Side-chain preferences of a minibinder against a Corynebacterium DUF2283 protein

The surface covered by the binder on its target, a DUF2283 domain-containing protein from Corynebacterium, was a stretch of β-strands and adjoining loops where acidic side chains lay among polar, basic and hydrophobic ones. No binder described here was made or assayed, and all structures and binding effects were predicted.

Target sequence: MKFTFEVPAPLQQVAPISYYESLLSNYRYRDISFLEMSTTGKILGECTIGENNYTIQGSECDGLISSIEILDVREADSFLDIPLSLPNRKFVKALKDLSIEFKHDRDGINIHHENRVIALSYQFGKVAAICWASE

Starting binder, 67 residues: SNYSDEWEVLEYQRLRDGKYLVILREKKTGKELSYLLTPEEIDYIKREAKRRGKEFYDYLIIYLLDA

A model of the two together, with the target as the first chain:
């Protein structure tokens, strides 16, 4: 999948958490094949985006979806045409070469773009998850 | 450093497909990190925790944050 600053189209139609809680046993999104609630109230599911079936985590604030996270990016995936398979150092260098303003630490990268935070999270020396959150 | 003193396991849940959701929270800031682990990775972490004489959650935190 080629990820960008925009939430992938299949995930843009996710309803508020309070709606999911009322429908969790009978809910059917065309693009989300399986939903459950975590013990802390996060929405969990699977969604096919492009050719891959991803695990999705959604968070809620004030009855609205405040963030959507893909927890398991794939080897062939990219963000802004930068391969997510790159080691963290090479990924950060490629972001800098795009002249994109961002902050990073040992845990990942935060990009502020048009009232959103895009958080790229590291696992085992590479980006493993992407979160699109409202500011 | 002892990550298990500074972080806590907020969520540890086996999903319907058999994968595990783990959410860690940093106590001082409330920062959350979400991890998706396979059953094989969880089994490994359990064995290593036992071998090292550590509680499962304490080693889980160390494993995820030190990797």
């Amino acid at each position: 999948m080629k990820f960008t600053f925009e939430v992938p189209a299949p995930l843009q139609q996710v309803a508020p958490i309070s709606y999911y809680e009322s429908l969790l046993s009978n809910y059917r999104y065309r693009d989300i094949s399986f939903l459950e609630m975590s013990t802390t109230g996060k929405i969990l599911g699977e969604c096919t985006i492009g050719e891959n079936n991803y695990t999705i985590q959604g968070s809620e604030c004030d009855g609205l979806i405040s963030s959507i996270e893909i927890l398991d990016v794939r080897e062939a995936d990219s963000f802004l045409d930068i391969p997510l398979s790159l080691p963290n150092r090479k990924f950060v260098k490629a972001l800098k070469d795009l002249s994109i303003e961002f902050k990073h630490d040992r845990d990942g990268i935060n990009i502020h773009h048009e009232n959103r935070v895009i958080a790229l999270s590291y696992q085992f020396g590479k980006v493993a998850a992407i979160c699109w959150a409202s500011e | 450093s002892n990550y298990s003193d500074e972080w806590e396991v907020l969520e540890y849940q086996r999903l319907r497909d058999g994968k595990y959701l783990v959410i860690l929270r940093e106590k001082k800031t409330g920062k959350e990190l979400s991890y998706l682990l396979t059953p094989e990775e969880i089994d490994y972490i359990k064995r290593e925790a036992k071998r090292r004489g550590k509680e499962f959650y304490d080693y889980l935190i160390i494993y995820l944050l030190d990797a």

Each round changed the working design, the best binder up to that point, and was compared with it. Changes were carried forward only where stated.

Round 1 changed Lys31 to Arg and Leu36 to Met in the binder's third strand. Lys31 had formed salt bridges with target Asp105 and Asp107, and Leu36 had rested against target Thr55, Leu71 and Asp72. Predicted binding was far weaker. The variant could not be placed reliably on the target, so contacts offered no explanation.

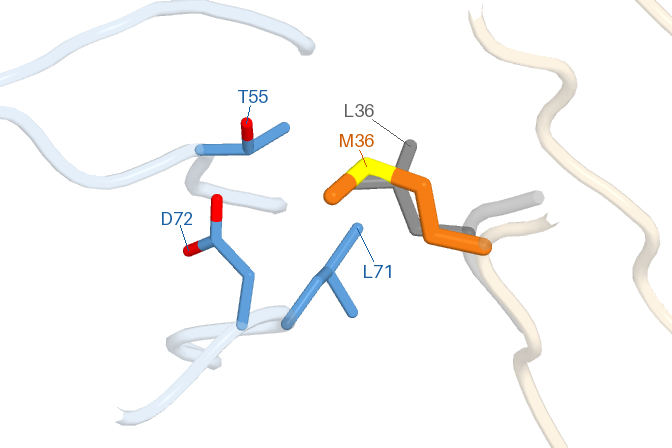
Binder Leu36 to Met, with the old side chain gray, the new one orange, and target Thr55, Leu71 and Asp72 blue. The close-ups each come from a single predicted structure, whose polar contacts are dashed; only those that persist from model to model count as bonds in the text.

Round 2 changed loop residue Arg16 to Lys and second-helix Leu65 to Arg. Their backbones had hydrogen-bonded to target Glu36 and Arg106, respectively. The variant scored above the start and became the working design. Lys16 added packing against target Glu36 and a bond to the target's Leu35 backbone, while Arg65 paired with target Asp107 despite the nearby positive charge of target Arg106. Either gain could have been responsible.

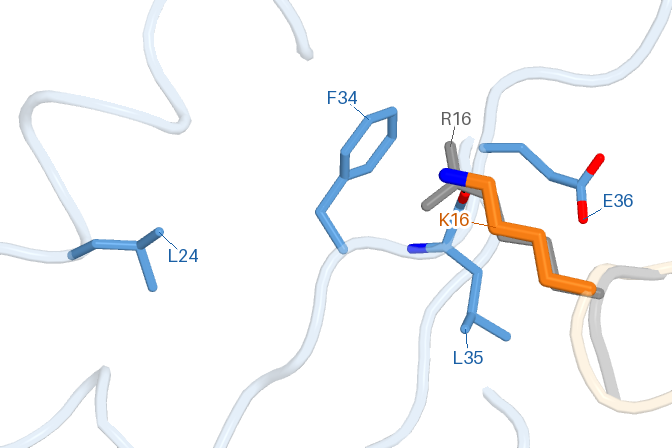
Binder Arg16 to Lys beside target Leu24, Phe34, Leu35 and Glu36.

Round 3 changed second-strand Ile23 to Thr, third-strand Leu33 to Lys, and Arg65 to Asn. Ile23 had touched target Lys42, and the other two target Asp107. Predicted binding was essentially unchanged. Thr23 and Asn65 made no lasting contact, but Lys33 formed a salt bridge with target Asp107, perhaps replacing that of Arg65.

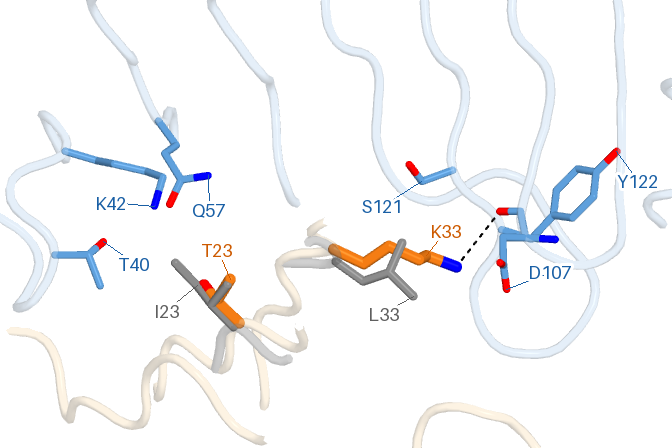
Binder Leu33 to Lys and Ile23 to Thr, with target Lys42 and Asp107.

In round 4, terminal Ala67, which lay against target Phe124, became Asn. The variant scored about level with the working design. Asn67 kept the contact and added a backbone-to-backbone hydrogen bond, apparently worth little alone.

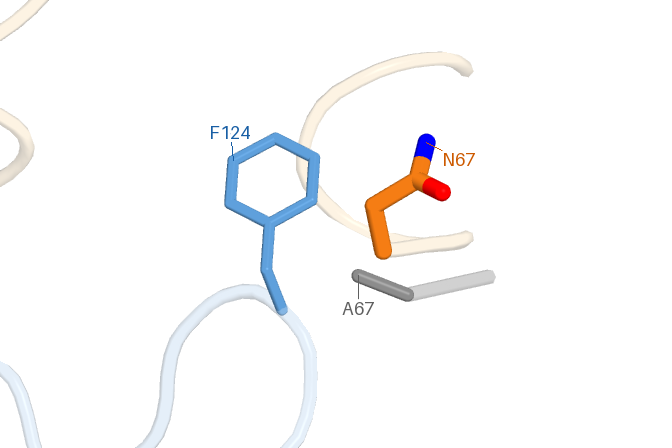
Binder Ala67 to Asn beside target Phe124.

Round 5 changed Lys31 to Arg and Arg65 to Tyr, replacing two salt-bridge partners of target Asp107. The pair underperformed in silico. Arg31 preserved the lysine's bridges, whereas Tyr65 lay against target Arg106. Losing the bridge from position 65, here without a replacement, may have mattered, although Arg31 could also have contributed.

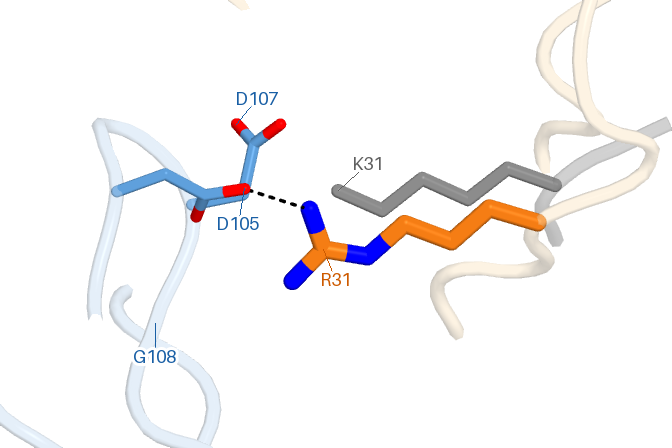
Binder Lys31 to Arg near target Asp105 and Asp107.

Round 6 changed Leu33 to Ser, third-strand Tyr35 to Phe and Ala67 to Tyr, which had touched target Asp107, Gln123 and Phe124, respectively. Predicted binding stayed about the same. Ser33 lost contact, Phe35 kept it, and Tyr67 turned to target Arg106 and Asp107, so gains and losses possibly cancelled.

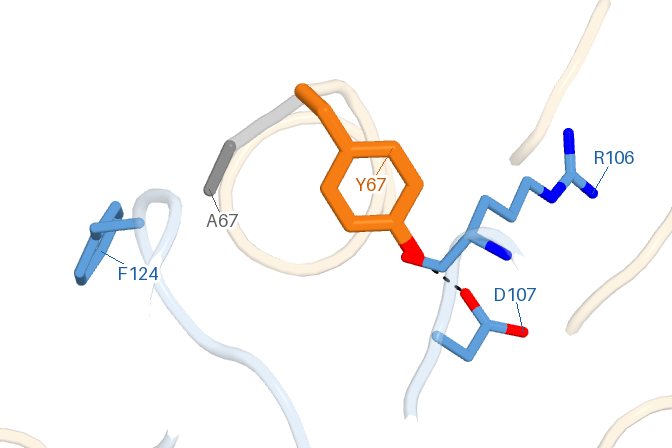
Binder Ala67 to Tyr with target Arg106, Asp107 and Phe124.

Round 7 changed first-strand Leu10 to Lys, Lys16 to Ser and Ala67 to Ile. Leu10 had met target Thr40, Lys16 target Leu35 and Glu36, and Ala67 target Phe124. The combination was predicted to destabilize the complex. Lys10 and Ile67 kept their partners, but Ser16 no longer reached target Leu35, and binder Tyr63 left target Phe124. Both losses were plausible causes.

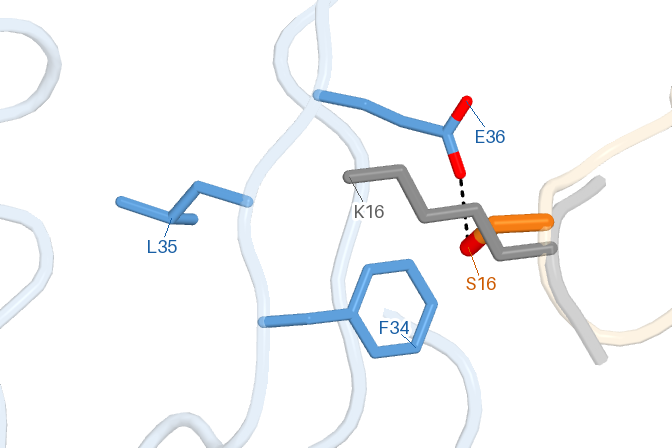
Binder Lys16 to Ser beside target Phe34, Leu35 and Glu36.

Round 8 changed two strand residues, Arg14 to Gly and Glu32 to Ile. Arg14 had only grazed target Glu36, while Glu32 had paired with target Lys42. The variant scored below the working design. Neither replacement held a contact, and the cost may have come from the missing salt bridge or from glycine loosening the strand.

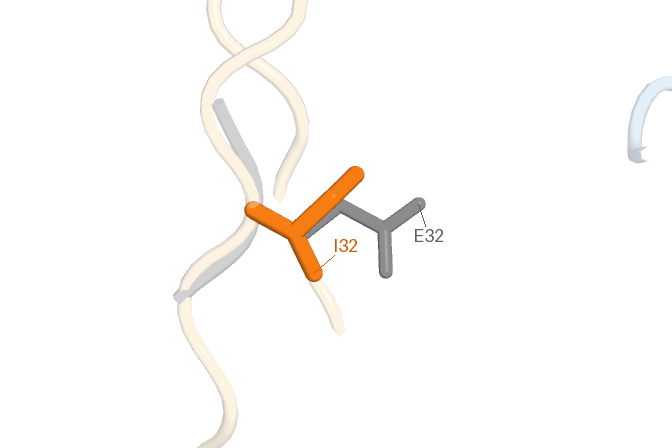
Binder Glu32 to Ile, with the old binder overlaid on the new pose and no target residue near enough to draw.

Round 9 changed Leu10 to Thr, Leu33 to Arg and Ser34 to Thr. The leucines had touched target Thr40 and Asp107, and third-strand Ser34 had hydrogen-bonded to target Gln57 and Gln123. Predicted binding weakened. Although Arg33 and Thr34 gained contacts, Thr10 scarcely reached target Thr40 and the backbone bond to target Gln123 disappeared, perhaps outweighing those gains.

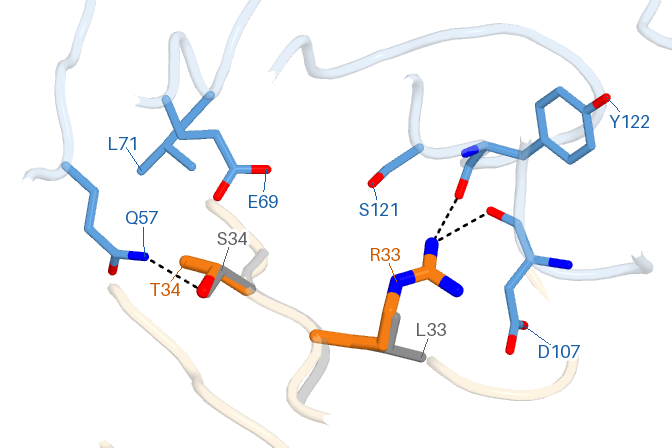
Binder Ser34 to Thr and Leu33 to Arg, with target Gln57, Leu71, Asp107 and Tyr122.

Round 10 changed Asp17 to Asn, in a loop close to target Glu46. This variant outperformed the working design in silico and replaced it. Asn17 hydrogen-bonded to target Glu46 and Thr55 and touched target Phe34, while binder Leu15 settled against target Leu44. Exchanging a carboxylate for a similarly sized amide probably removed charge repulsion while supplying a hydrogen-bond donor.

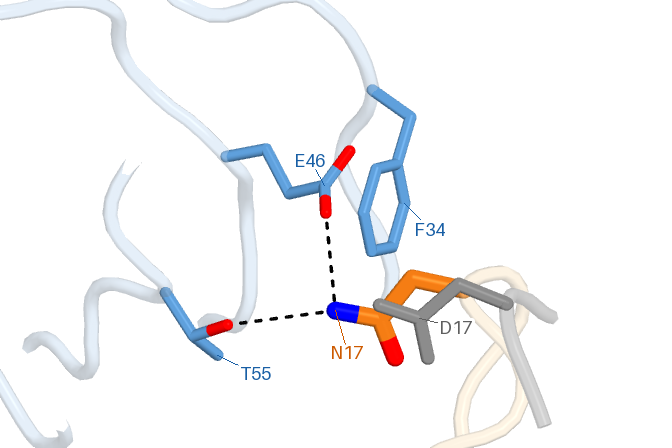
Binder Asp17 to Asn among target Phe34, Glu46 and Thr55.

Round 11 changed Lys31 to Leu, Glu32 to Tyr and Leu36 to Met. The charged residues had bridged to target Asp105, Asp107 and Lys42, and Leu36 had contacted target Thr55, Leu71 and Asp72. The variant scored far below the working design. Those bridges vanished and Met36 missed target Asp72, suggesting that the third strand had lost much of its anchoring.

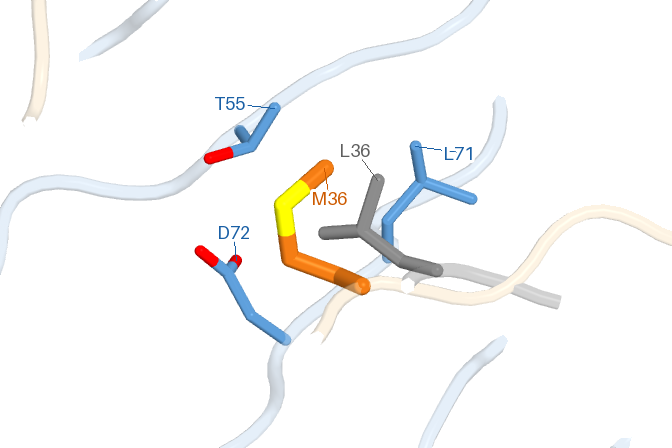
Binder Leu36 to Met with target Thr55, Leu71 and Asp72.

Round 12 changed Glu11 to Asp, Tyr35 to Phe and Leu36 to Met. First-strand Glu11 had hydrogen-bonded to target Thr39 and Thr40, Tyr35 had touched target Gln123, and Leu36 the patch around target Leu71. The set underperformed in silico. Phe35 kept its contact, but the shorter Asp11 lost the bond to the target's Thr40 backbone and Met36 again missed target Asp72. Either loss might have counted.

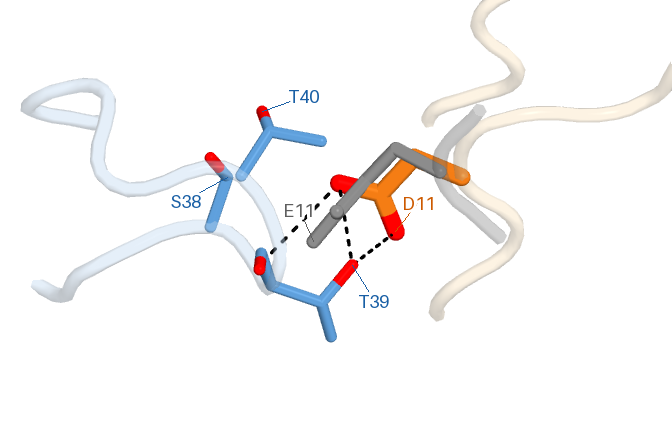
Binder Glu11 to Asp beside target Ser38, Thr39 and Thr40.

Round 13 changed Leu10 to Phe, Ser34 to Gln and Arg65 to Phe, whose partners had included target Thr40, Gln57 and Asp107, respectively. Predicted binding was weaker. The first two contacts persisted, whereas Phe65 merely brushed target Arg106, making its lost salt bridge and backbone hydrogen bond likely contributors.

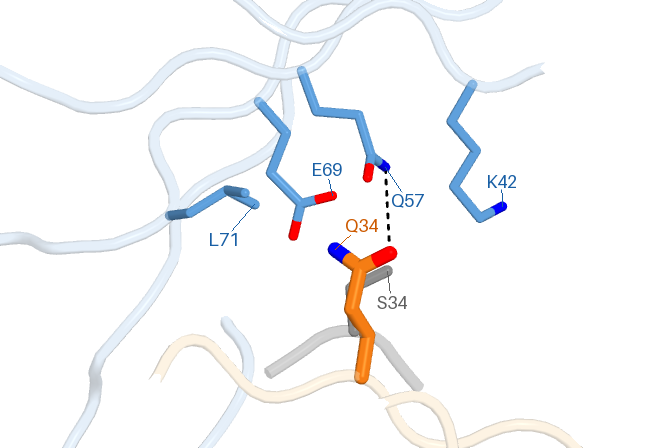
Binder Ser34 to Gln with target Lys42, Gln57, Glu69 and Leu71.

Round 14 changed Glu6 to Asp, at a loop position without stable target contact, and Asn17 to Asp, where the amide had bonded to target Glu46 and Thr55. Together they were predicted to destabilize the complex. Asp6 remained unengaged, while Asp17 lost those bonds and again faced a like charge, supporting the interpretation of round 10.

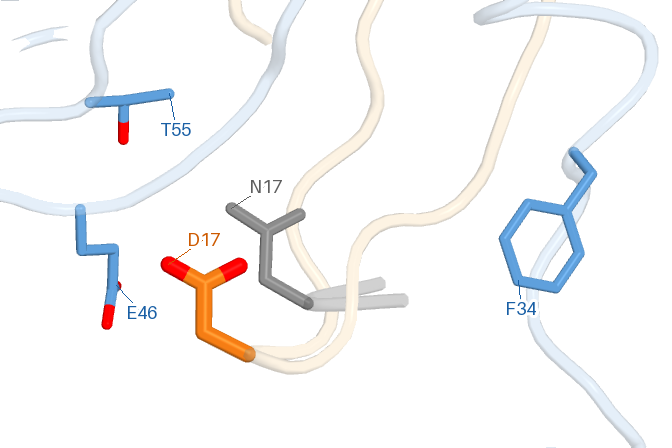
Binder Asn17 to Asp among target Phe34, Glu46 and Thr55.

Round 15 changed only Glu32 to Tyr, replacing the partner of target Lys42. The variant scored below the working design. Tyr32 found no lasting contact, implying that the salt bridge mattered. The larger drop in round 11 suggested an additional cost from Leu31, Met36 or both.

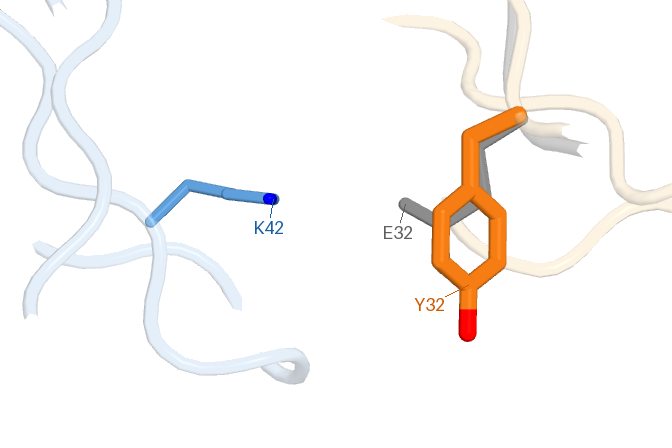
Binder Glu32 to Tyr near target Lys42.

In round 16, first-strand Gln13, which hydrogen-bonded to target Glu36 and touched target Ser38, became Arg. Predicted binding hardly moved. Arg13 formed a salt bridge with target Glu36 and bonded to the target's Met37 backbone, but binder Glu11, Lys16 and Leu33 gave up contacts, possibly offsetting the gain.

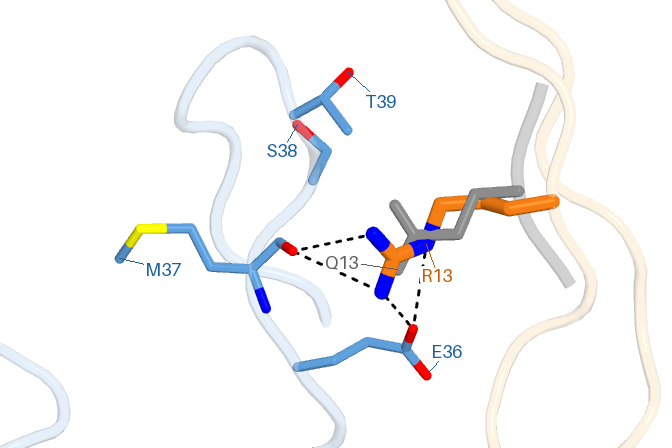
Binder Gln13 to Arg beside target Glu36, Met37, Ser38 and Thr39.

Round 17 changed Arg14 to Leu, Tyr35 to Trp and Ala67 to Asn. Arg14 had grazed target Glu36, and the others had rested on target Gln123 and Phe124. The changes were predicted to stabilize the complex and were kept. All three partners were retained, and Asn67 added its backbone bond. Since Asn67 alone had made little difference in round 4, the broader Trp35 ring or the strand-forming tendency of Leu14 may have helped, but the contacts did not settle this.

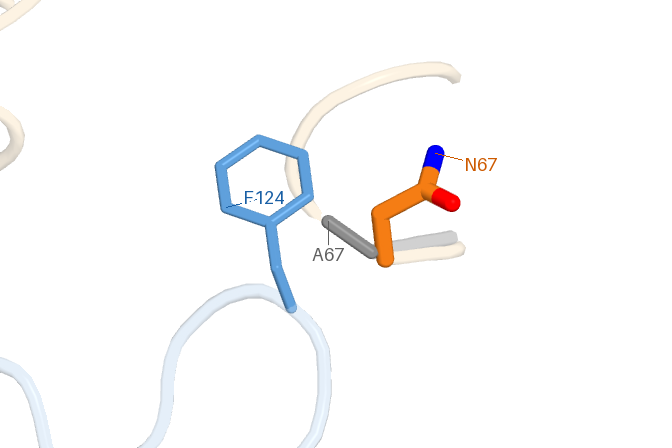
Binder Ala67 to Asn with target Phe124.

This design was the best overall and scored far above the start, with a confidently predicted interface. It carried Leu14, Lys16, Asn17, Trp35, Arg65 and Asn67.

Final sequence: SNYSDEWEVLEYQLLKNGKYLVILREKKTGKELSWLLTPEEIDYIKREAKRRGKEFYDYLIIYLRDN

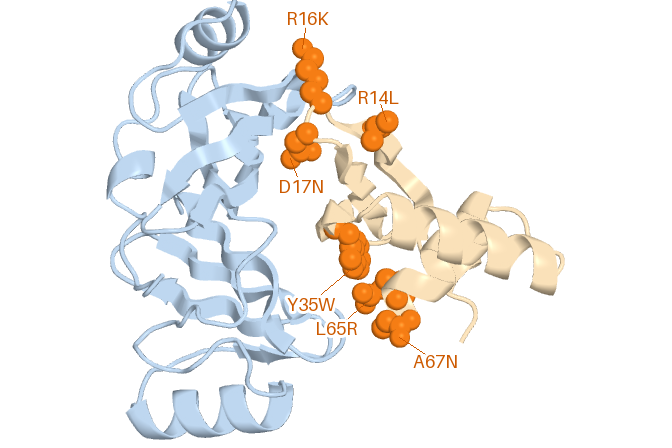
The final complex, with the target pale blue, the binder pale orange, and side chains differing from the start as orange spheres.

The predictions favored a binder that complemented the target's charges. The clearest preferences were for a neutral amide at position 17, beside target Glu46, and an acid at 32, facing target Lys42. Combined changes gave less direct support for Lys31 and Arg65 near target Asp107, Lys16 at target Leu35 and Glu36, and the reach of Glu11 toward target Thr39 and Thr40. Packing in the best design involved leucines at 10, 15, 21 and 36, Ile23, and aromatic rings at 35 and 63. The predictions argued against an acid at 17 and against trading salt bridges for hydrophobic or aromatic side chains. Every variant with Met36, Arg31 or a replacement for Leu10 also underperformed in silico, although none of those changes was examined alone.